# Side-chain changes in a minibinder against a bacterial DUF4440 protein

The target was a bacterial DUF4440 domain-containing protein, and the starting design was a 93-residue minibinder. All structures and binding outcomes described here came from computer prediction, not from measurement.

Target sequence: MPKGRIRRWYTALALALAGCAGAPTPDAPFEETLAAHIQAIQNRDLAALEATITADDELVLIFPGGQRTTTREEYLAFHREWFASDTWTMSFERVGVIEGRDFAVAMVRTLYEDVQDGVPVQSRSWLTLTFRNENGRWALFHDQNTRIP

Starting design: MTVRERLRRELAQIYLIGQRPGLTQDQIDKIMVAKLQRIASEALEAGDDEEFIEKLQRKAEAYARRHPGATDEEILRALIKPFKRALMGEMAA

The two are predicted to dock like this:
Amino acid sequence: MPKGRIRRWYTALALALAGCAGAPTPDAPFEETLAAHIQAIQNRDLAALEATITADDELVLIFPGGQRTTTREEYLAFHREWFASDTWTMSFERVGVIEGRDFAVAMVRTLYEDVQDGVPVQSRSWLTLTFRNENGRWALFHDQNTRIP
Amino acid sequence: MTVRERLRRELAQIYLIGQRPGLTQDQIDKIMVAKLQRIASEALEAGDDEEFIEKLQRKAEAYARRHPGATDEEILRALIKPFKRALMGEMAA
């Protein structure tokens, strides 16, 4: 009876394909990780920020002027320097989220306000944040900034 | 740390951190001018890093001679340009 051998072959193949079904469900909903990321920036909390970014060496940050960094270490070094300044505030308005199984993209509008040596400045931007599911953890790996004139 | 080094660090900081929120070049320049004024005034009063302060004064005077009628702000903006060029070269590398 050849049907039994064919069933076993298909069953083994199906199990192999199921075993490649992707990363486990994230420990926290994407909304919670996104909020933690934003709050870390608002609080100038580098350790909290680090908890929401990729563990991989590659992390892309693109500034409004077109400069970019490509590593996790560069990302942390920039934020370490930025968070050492305590005169600024930043507010965030989430305007859109596209969430899939393994990736999520947030579109955020920002308002930056600062006073440096008595000089007040203000800036608005689009912030597009791309996260992936790293073995059960949402983690930022691409950060795009666009200035709003 | 010398006055020159302190000035470079403070100008580099605002140039760098101003990139993330997308401050305009004019906004960054205004802050840099204010930082230059404060640091140079403090150094002059303290007699600190006199060679560097004299160099800044000579550059300011040369610019004023080339541009009659220039305001203090225009002169100070000219003084920060070499620091900005150096910073831009470092970030582009």

The binder met the target with its first two helices and the loop between them. Its first helix lay against target Phe63 and a helical patch comprising Phe78, Glu81 and Trp82. Its loop and second helix followed target strands bearing Tyr112, Gln116, Val119 and Val121, and reached a loop at Asp117. Each mutant was made from the running best, initially this design, and compared with it.

(1) The first mutant had glutamate in place of binder Gln19, which rested on target Phe63, and tyrosine in place of Lys30, which grazed target Val119. It was a far poorer predicted binder, with no reliable placement on the target. A charge beside the Phe63 ring may have been costly, but the two changes were not tested apart.

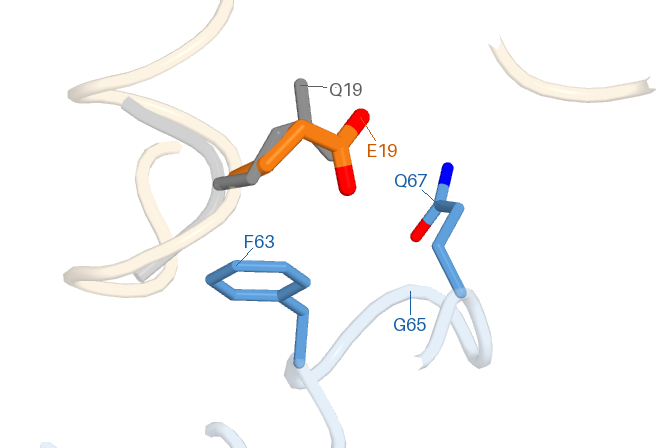
Glutamate in place of Gln19, overlaid on the starting pose near target Phe63, with the old side chain gray, the new one orange and target residues blue. The close-ups each come from a single predicted structure, whose polar contacts are dashed; the text goes by what most predictions agree on, which may be fewer bonds.

(2) Tryptophan was put in place of binder Gln27, which lay against target Val121 and hydrogen-bonded to the backbone of Gln122. This was predicted to destabilize the complex severely, and no dependable pose emerged. The bulky ring probably could not reproduce the slender amide's fit against the strand.

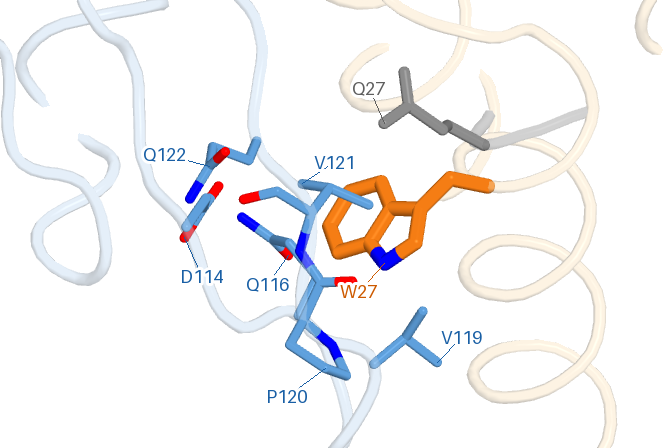
Tryptophan in place of Gln27, overlaid on the starting pose near target Val121 and Gln122.

(3) Binder Arg38 lay against target Asp117 and formed a salt bridge with it. With glutamine in its place, the modelled interface deteriorated sharply and the binder's position became uncertain. A shorter, neutral side chain cannot form that ion pair, which was the likely cost.

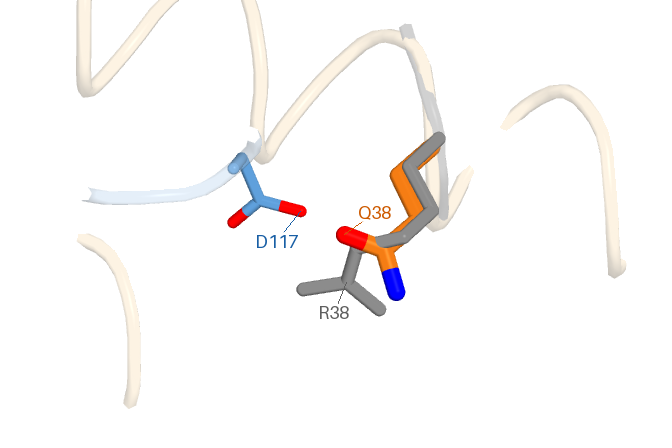
Glutamine in place of Arg38, overlaid on the starting pose near target Asp117.

(4) This mutant carried lysine in place of binder Pro21, which touched target Tyr112 and made a backbone hydrogen bond to Ser123. Predicted binding was much poorer. Lysine kept these contacts and reached target Trp82, but binder Ile14 and Leu16 left target Gln116 and Phe78, respectively. Sheltering a charge from water between aromatic rings may have outweighed the added packing.

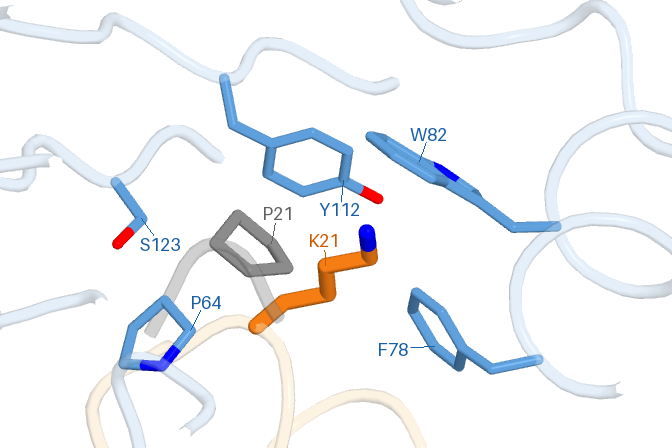
Lysine in place of Pro21, with target Trp82, Tyr112 and Ser123.

(5) Isoleucine was tried in place of Leu23, a binder loop residue touching target Tyr112 and Val121. The modelled interface deteriorated greatly. Isoleucine held Tyr112 but lost Val121, although binder Ile17 now also met Tyr112. The isomers are similarly hydrophobic, so shape was the likely cause: isoleucine branches closer to the backbone.

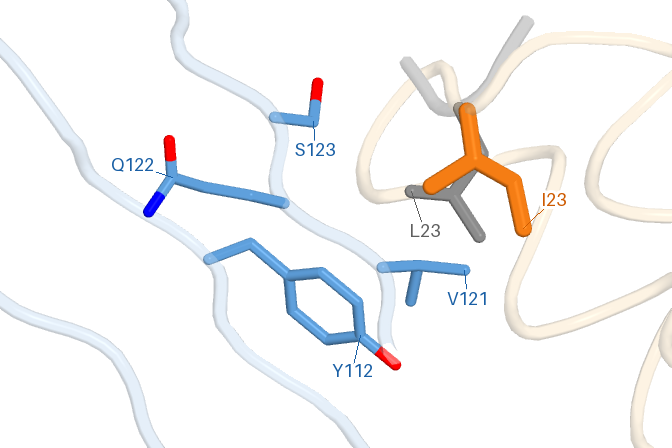
Isoleucine in place of Leu23, with target Tyr112 and Val121.

(6) The binder's first helix received glutamate in place of Gln13, which touched target Glu81, and valine in place of Ile17, which touched target Trp82. The mutant was a poorer predicted binder. Valine still met Trp82, but Glu13 made no lasting contact, and binder Leu16 and Gln19 came away from target Phe78 and Phe63. Repulsion from Glu81, the smaller valine, or both may have loosened the helix.

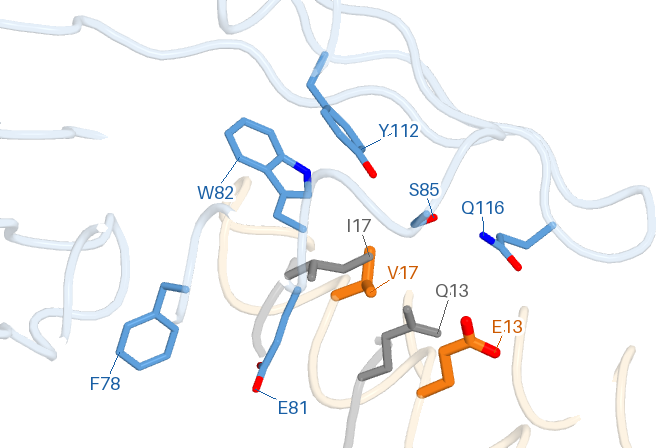
Glutamate in place of Gln13 and valine in place of Ile17, with target Glu81 and Trp82.

(7) Binder Ile31 sat against target Gln116, Val119 and Val121. Glutamine in its place was predicted to destabilize the complex strongly. It retained the valines but lost Gln116, as did binder Lys35, and new contacts elsewhere did not compensate. A polar amide was probably ill suited to the nonpolar valine surface.

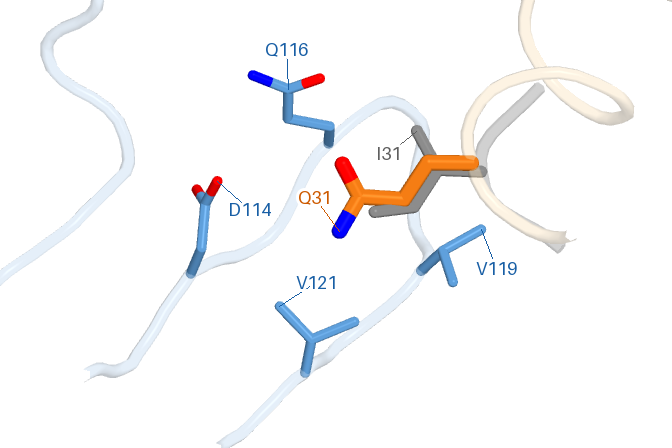
Glutamine in place of Ile31, with target Gln116, Val119 and Val121.

(8) Tyrosine was placed where binder Gln27 had met target Val121 and the Gln122 backbone. The result was a much poorer predicted binder that found no convincing pose. As with tryptophan, a rigid ring seemed unable to stand in for the amide, despite having a hydrogen-bonding group of its own.

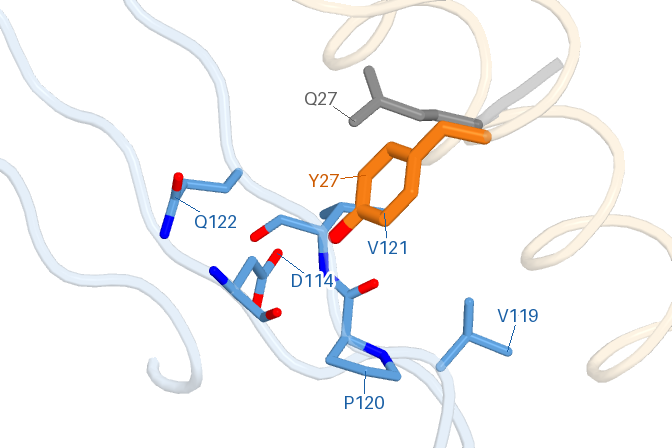
Tyrosine in place of Gln27, overlaid on the starting pose near target Val121 and Gln122.

(9) With tyrosine in place of binder Arg38, the salt-bridge partner of target Asp117, the modelled interface deteriorated badly. The binder could not be placed with confidence. Tyrosine offers bulk and a hydroxyl but no positive charge, which again suggested that the ion pair mattered.

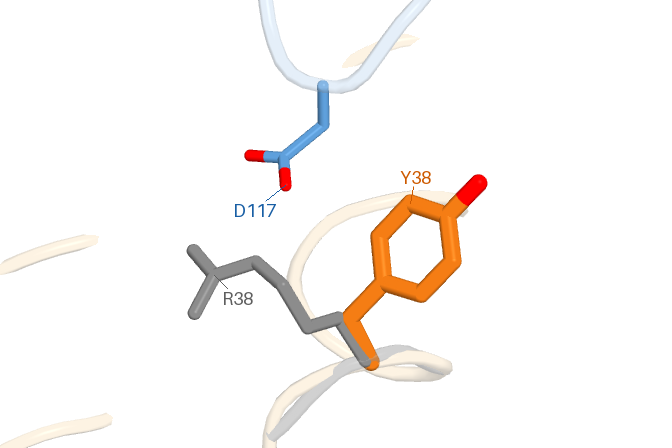
Tyrosine in place of Arg38, overlaid on the starting pose near target Asp117.

(10) This mutant combined valine in place of binder Ile31, which touched target Gln116, Val119 and Val121, with asparagine in place of Arg38, which paired with target Asp117. It was a far poorer predicted binder and lacked a trustworthy pose. Given the earlier changes at Arg38, the lost charge could have sufficed, leaving valine's own effect unknown.

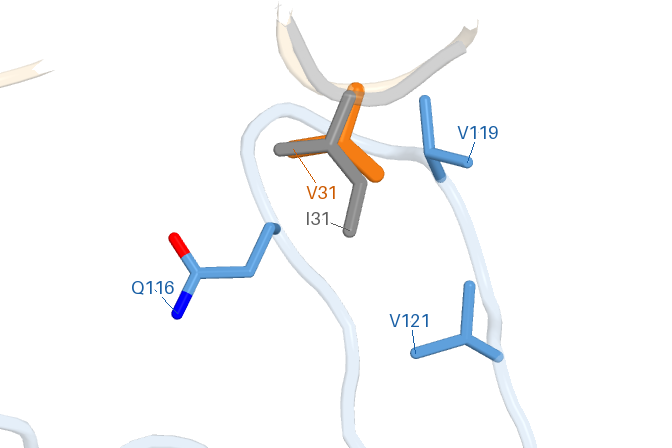
Valine in place of Ile31, overlaid on the starting pose near target Gln116, Val119 and Val121.

(11) Methionine was put in place of binder Pro21, the neighbor of target Tyr112 and Ser123. The change was predicted to stabilize the complex, and the mutant became the running best. Methionine kept proline's contacts and added target Trp82. Binder Arg20 gained contact with target Gln67 and a backbone hydrogen bond to Gly65, while binder Leu16 and Gln19 lost their partners. Lysine had reached the same rings, so methionine's advantage probably lay in doing so without a charge.

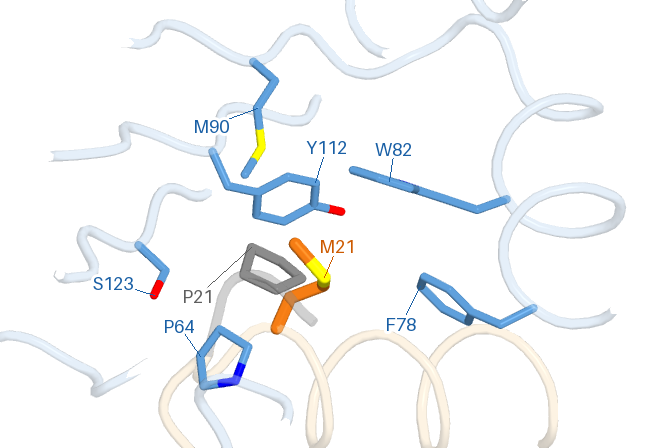
Methionine in place of Pro21, with target Trp82, Tyr112 and Ser123.

(12) Isoleucine was put in place of binder Met21, which touched target Trp82 and Tyr112, and tryptophan in place of Gly22. Both old residues hydrogen-bonded through their backbones to target Ser123. The modelled interface deteriorated markedly. Isoleucine added target Phe78 and tryptophan reached target Pro64, Met90 and Asn145, but the backbone bonds from binder position 21 to Ser123 and from Arg20 to target Gly65 disappeared. Either change may have distorted the turn.

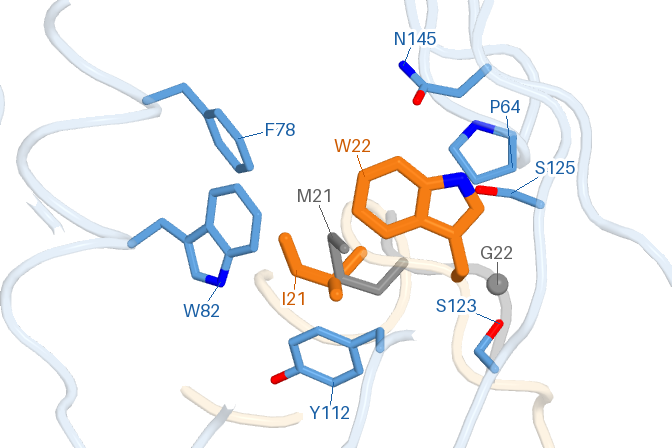
Isoleucine in place of Met21 and tryptophan in place of Gly22, with target Pro64, Trp82, Tyr112 and Ser123.

(13) The next mutant had tyrosine in place of binder Arg20, which met target Phe63, Gly65, Gln67 and Phe78, and phenylalanine in place of Arg38, which paired with target Asp117. Together they were predicted to destabilize the complex greatly. Tyrosine preserved Arg20's contacts, whereas phenylalanine touched Asp117 without a salt bridge, and binder Lys35 lost its hydrogen bond to target Gln116. The missing ion pair was the likelier cause, though neither change was isolated.

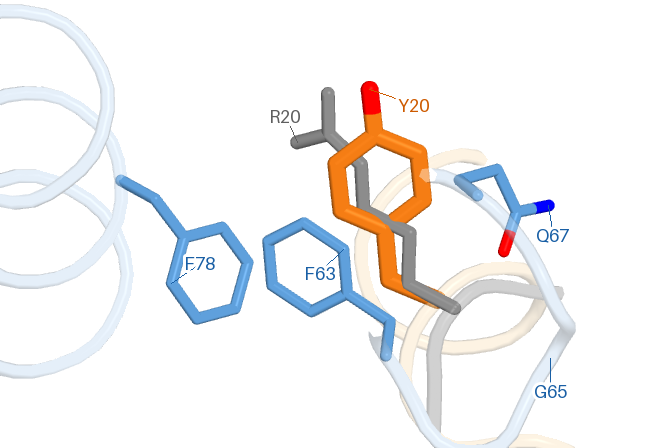
Tyrosine in place of Arg20, with target Phe63, Gly65, Gln67 and Phe78.

(14) Arginine was tried in place of binder Gln13, by now only brushing target Glu81, along with methionine in place of Ile17, which touched target Trp82. This was a better predicted binder, and both changes were carried forward. Methionine lay against Phe78 and Glu81 instead of Trp82, while arginine remained marginal, and binder Ile14 and Lys35 lost contacts with target Gln116. Methionine's flexible reach or a positive charge near Glu81 may have helped.

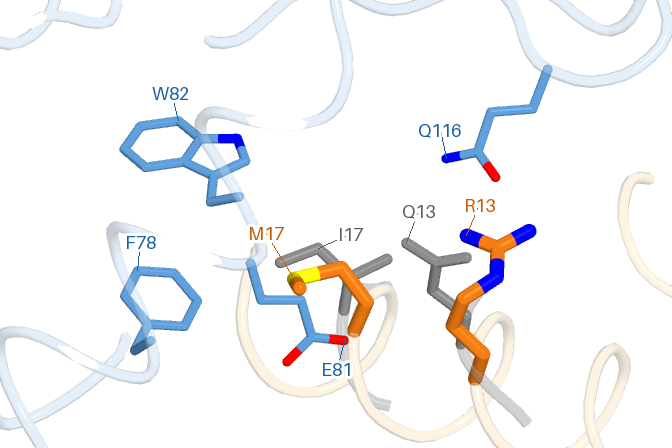
Arginine in place of Gln13 and methionine in place of Ile17, with target Phe78, Glu81 and Trp82.

(15) Tyrosine was put in place of binder Gly22, whose backbone bonded to target Ser123 and Arg147, and isoleucine in place of Lys30, which skimmed target Val119. Predicted binding was far poorer. Isoleucine settled on Val119 and tyrosine met target Pro64, Ser125 and Asn145, but the bond to Arg147 was lost and binder Met17 left target Glu81. The loop may have needed glycine's backbone freedom, although isoleucine could also have contributed.

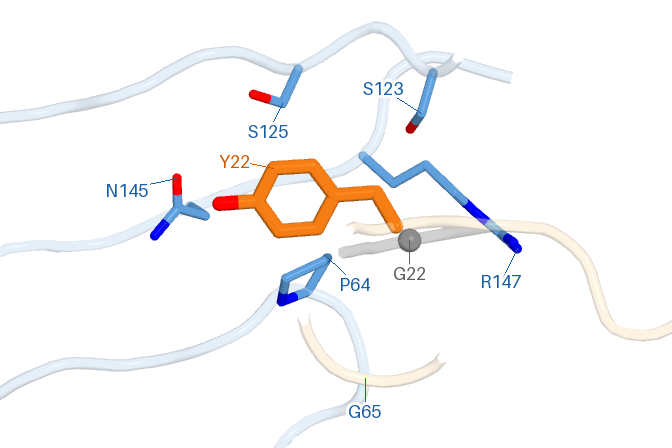
Tyrosine in place of Gly22, with target Pro64, Ser123, Asn145 and Arg147.

(16) The binder's second helix received leucine in place of Ile31, which touched target Gln116, Val119 and Val121, and arginine in place of Lys35, which paired with target Asp117. The modelled interface improved, making this the running best. Leucine kept the same partners, arginine retained the salt bridge and restored the hydrogen bond to Gln116, and binder Met17 gained target Trp82. Arginine's broad guanidinium group may have served both partners better, but leucine's share could not be separated.

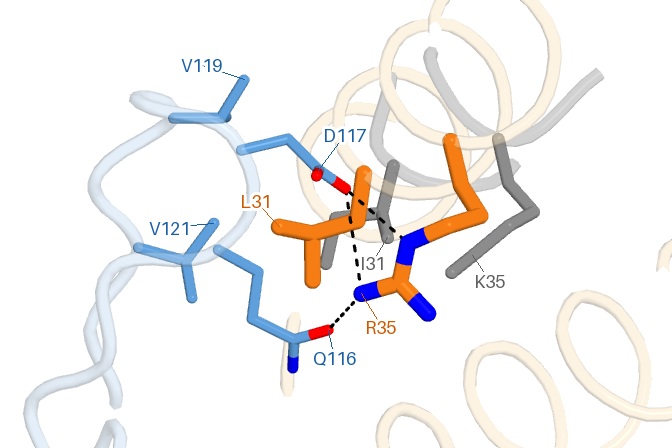
Leucine in place of Ile31 and arginine in place of Lys35, with target Gln116, Asp117, Val119 and Val121.

(17) Glutamine was put in place of binder Met21, which touched target Trp82 and Tyr112 and bonded to Ser123. Predicted binding was essentially unchanged, and methionine was retained. Glutamine made the same contacts, suggesting that a neutral side chain of similar reach mattered more than strict hydrophobicity.

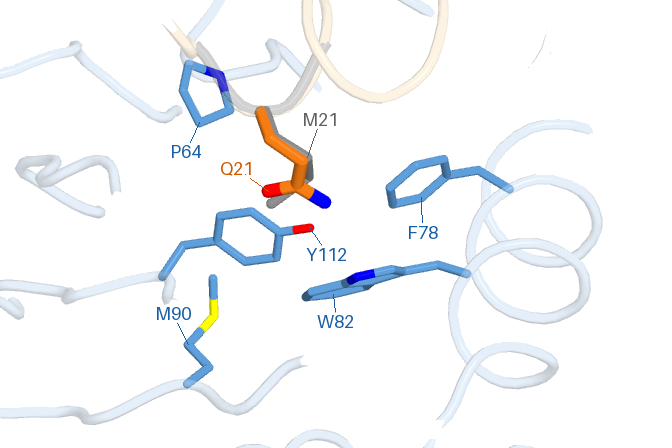
Glutamine in place of Met21, with target Trp82 and Tyr112.

The best design overall was mutant 16, a far better predicted binder than the start, with a confidently modelled interface. It differed from the start in carrying Arg13, Met17, Met21, Leu31 and Arg35.

Final design: MTVRERLRRELARIYLMGQRMGLTQDQIDKLMVARLQRIASEALEAGDDEEFIEKLQRKAEAYARRHPGATDEEILRALIKPFKRALMGEMAA

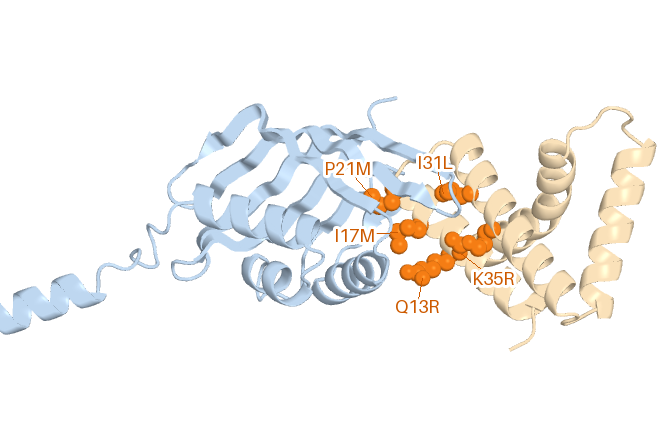
The final complex, with the target pale blue, the binder pale orange and side chains differing from the start as orange spheres.

Against the target's aromatic surface of Phe78, Trp82 and Tyr112, the predictions favored flexible, uncharged side chains: methionine at binder position 17, adopted together with Arg13, and methionine or glutamine at 21. Binder Arg20 lay on target Phe63 and Phe78, bonded to the Gly65 backbone and, in the final design, paired with Glu81. Along the target strands, the favored binder residues were Gly22 for backbone bonds to Ser123 and Arg147, Leu23 to span Tyr112 and Val121, Gln27 to bond to the Gln122 backbone, and a nonpolar residue such as leucine at 31 to cover Val119 and Val121. Target Asp117 was best met by positive charges at binder positions 35 and 38.

The predictions disfavored lysine at binder position 21, isoleucine at 23, aromatic rings at 27, glutamine at 31 and every neutral replacement tried at 38. Glutamate at 13 or 19 and large rings at 22 also appeared worth avoiding, though these were tested only alongside other changes.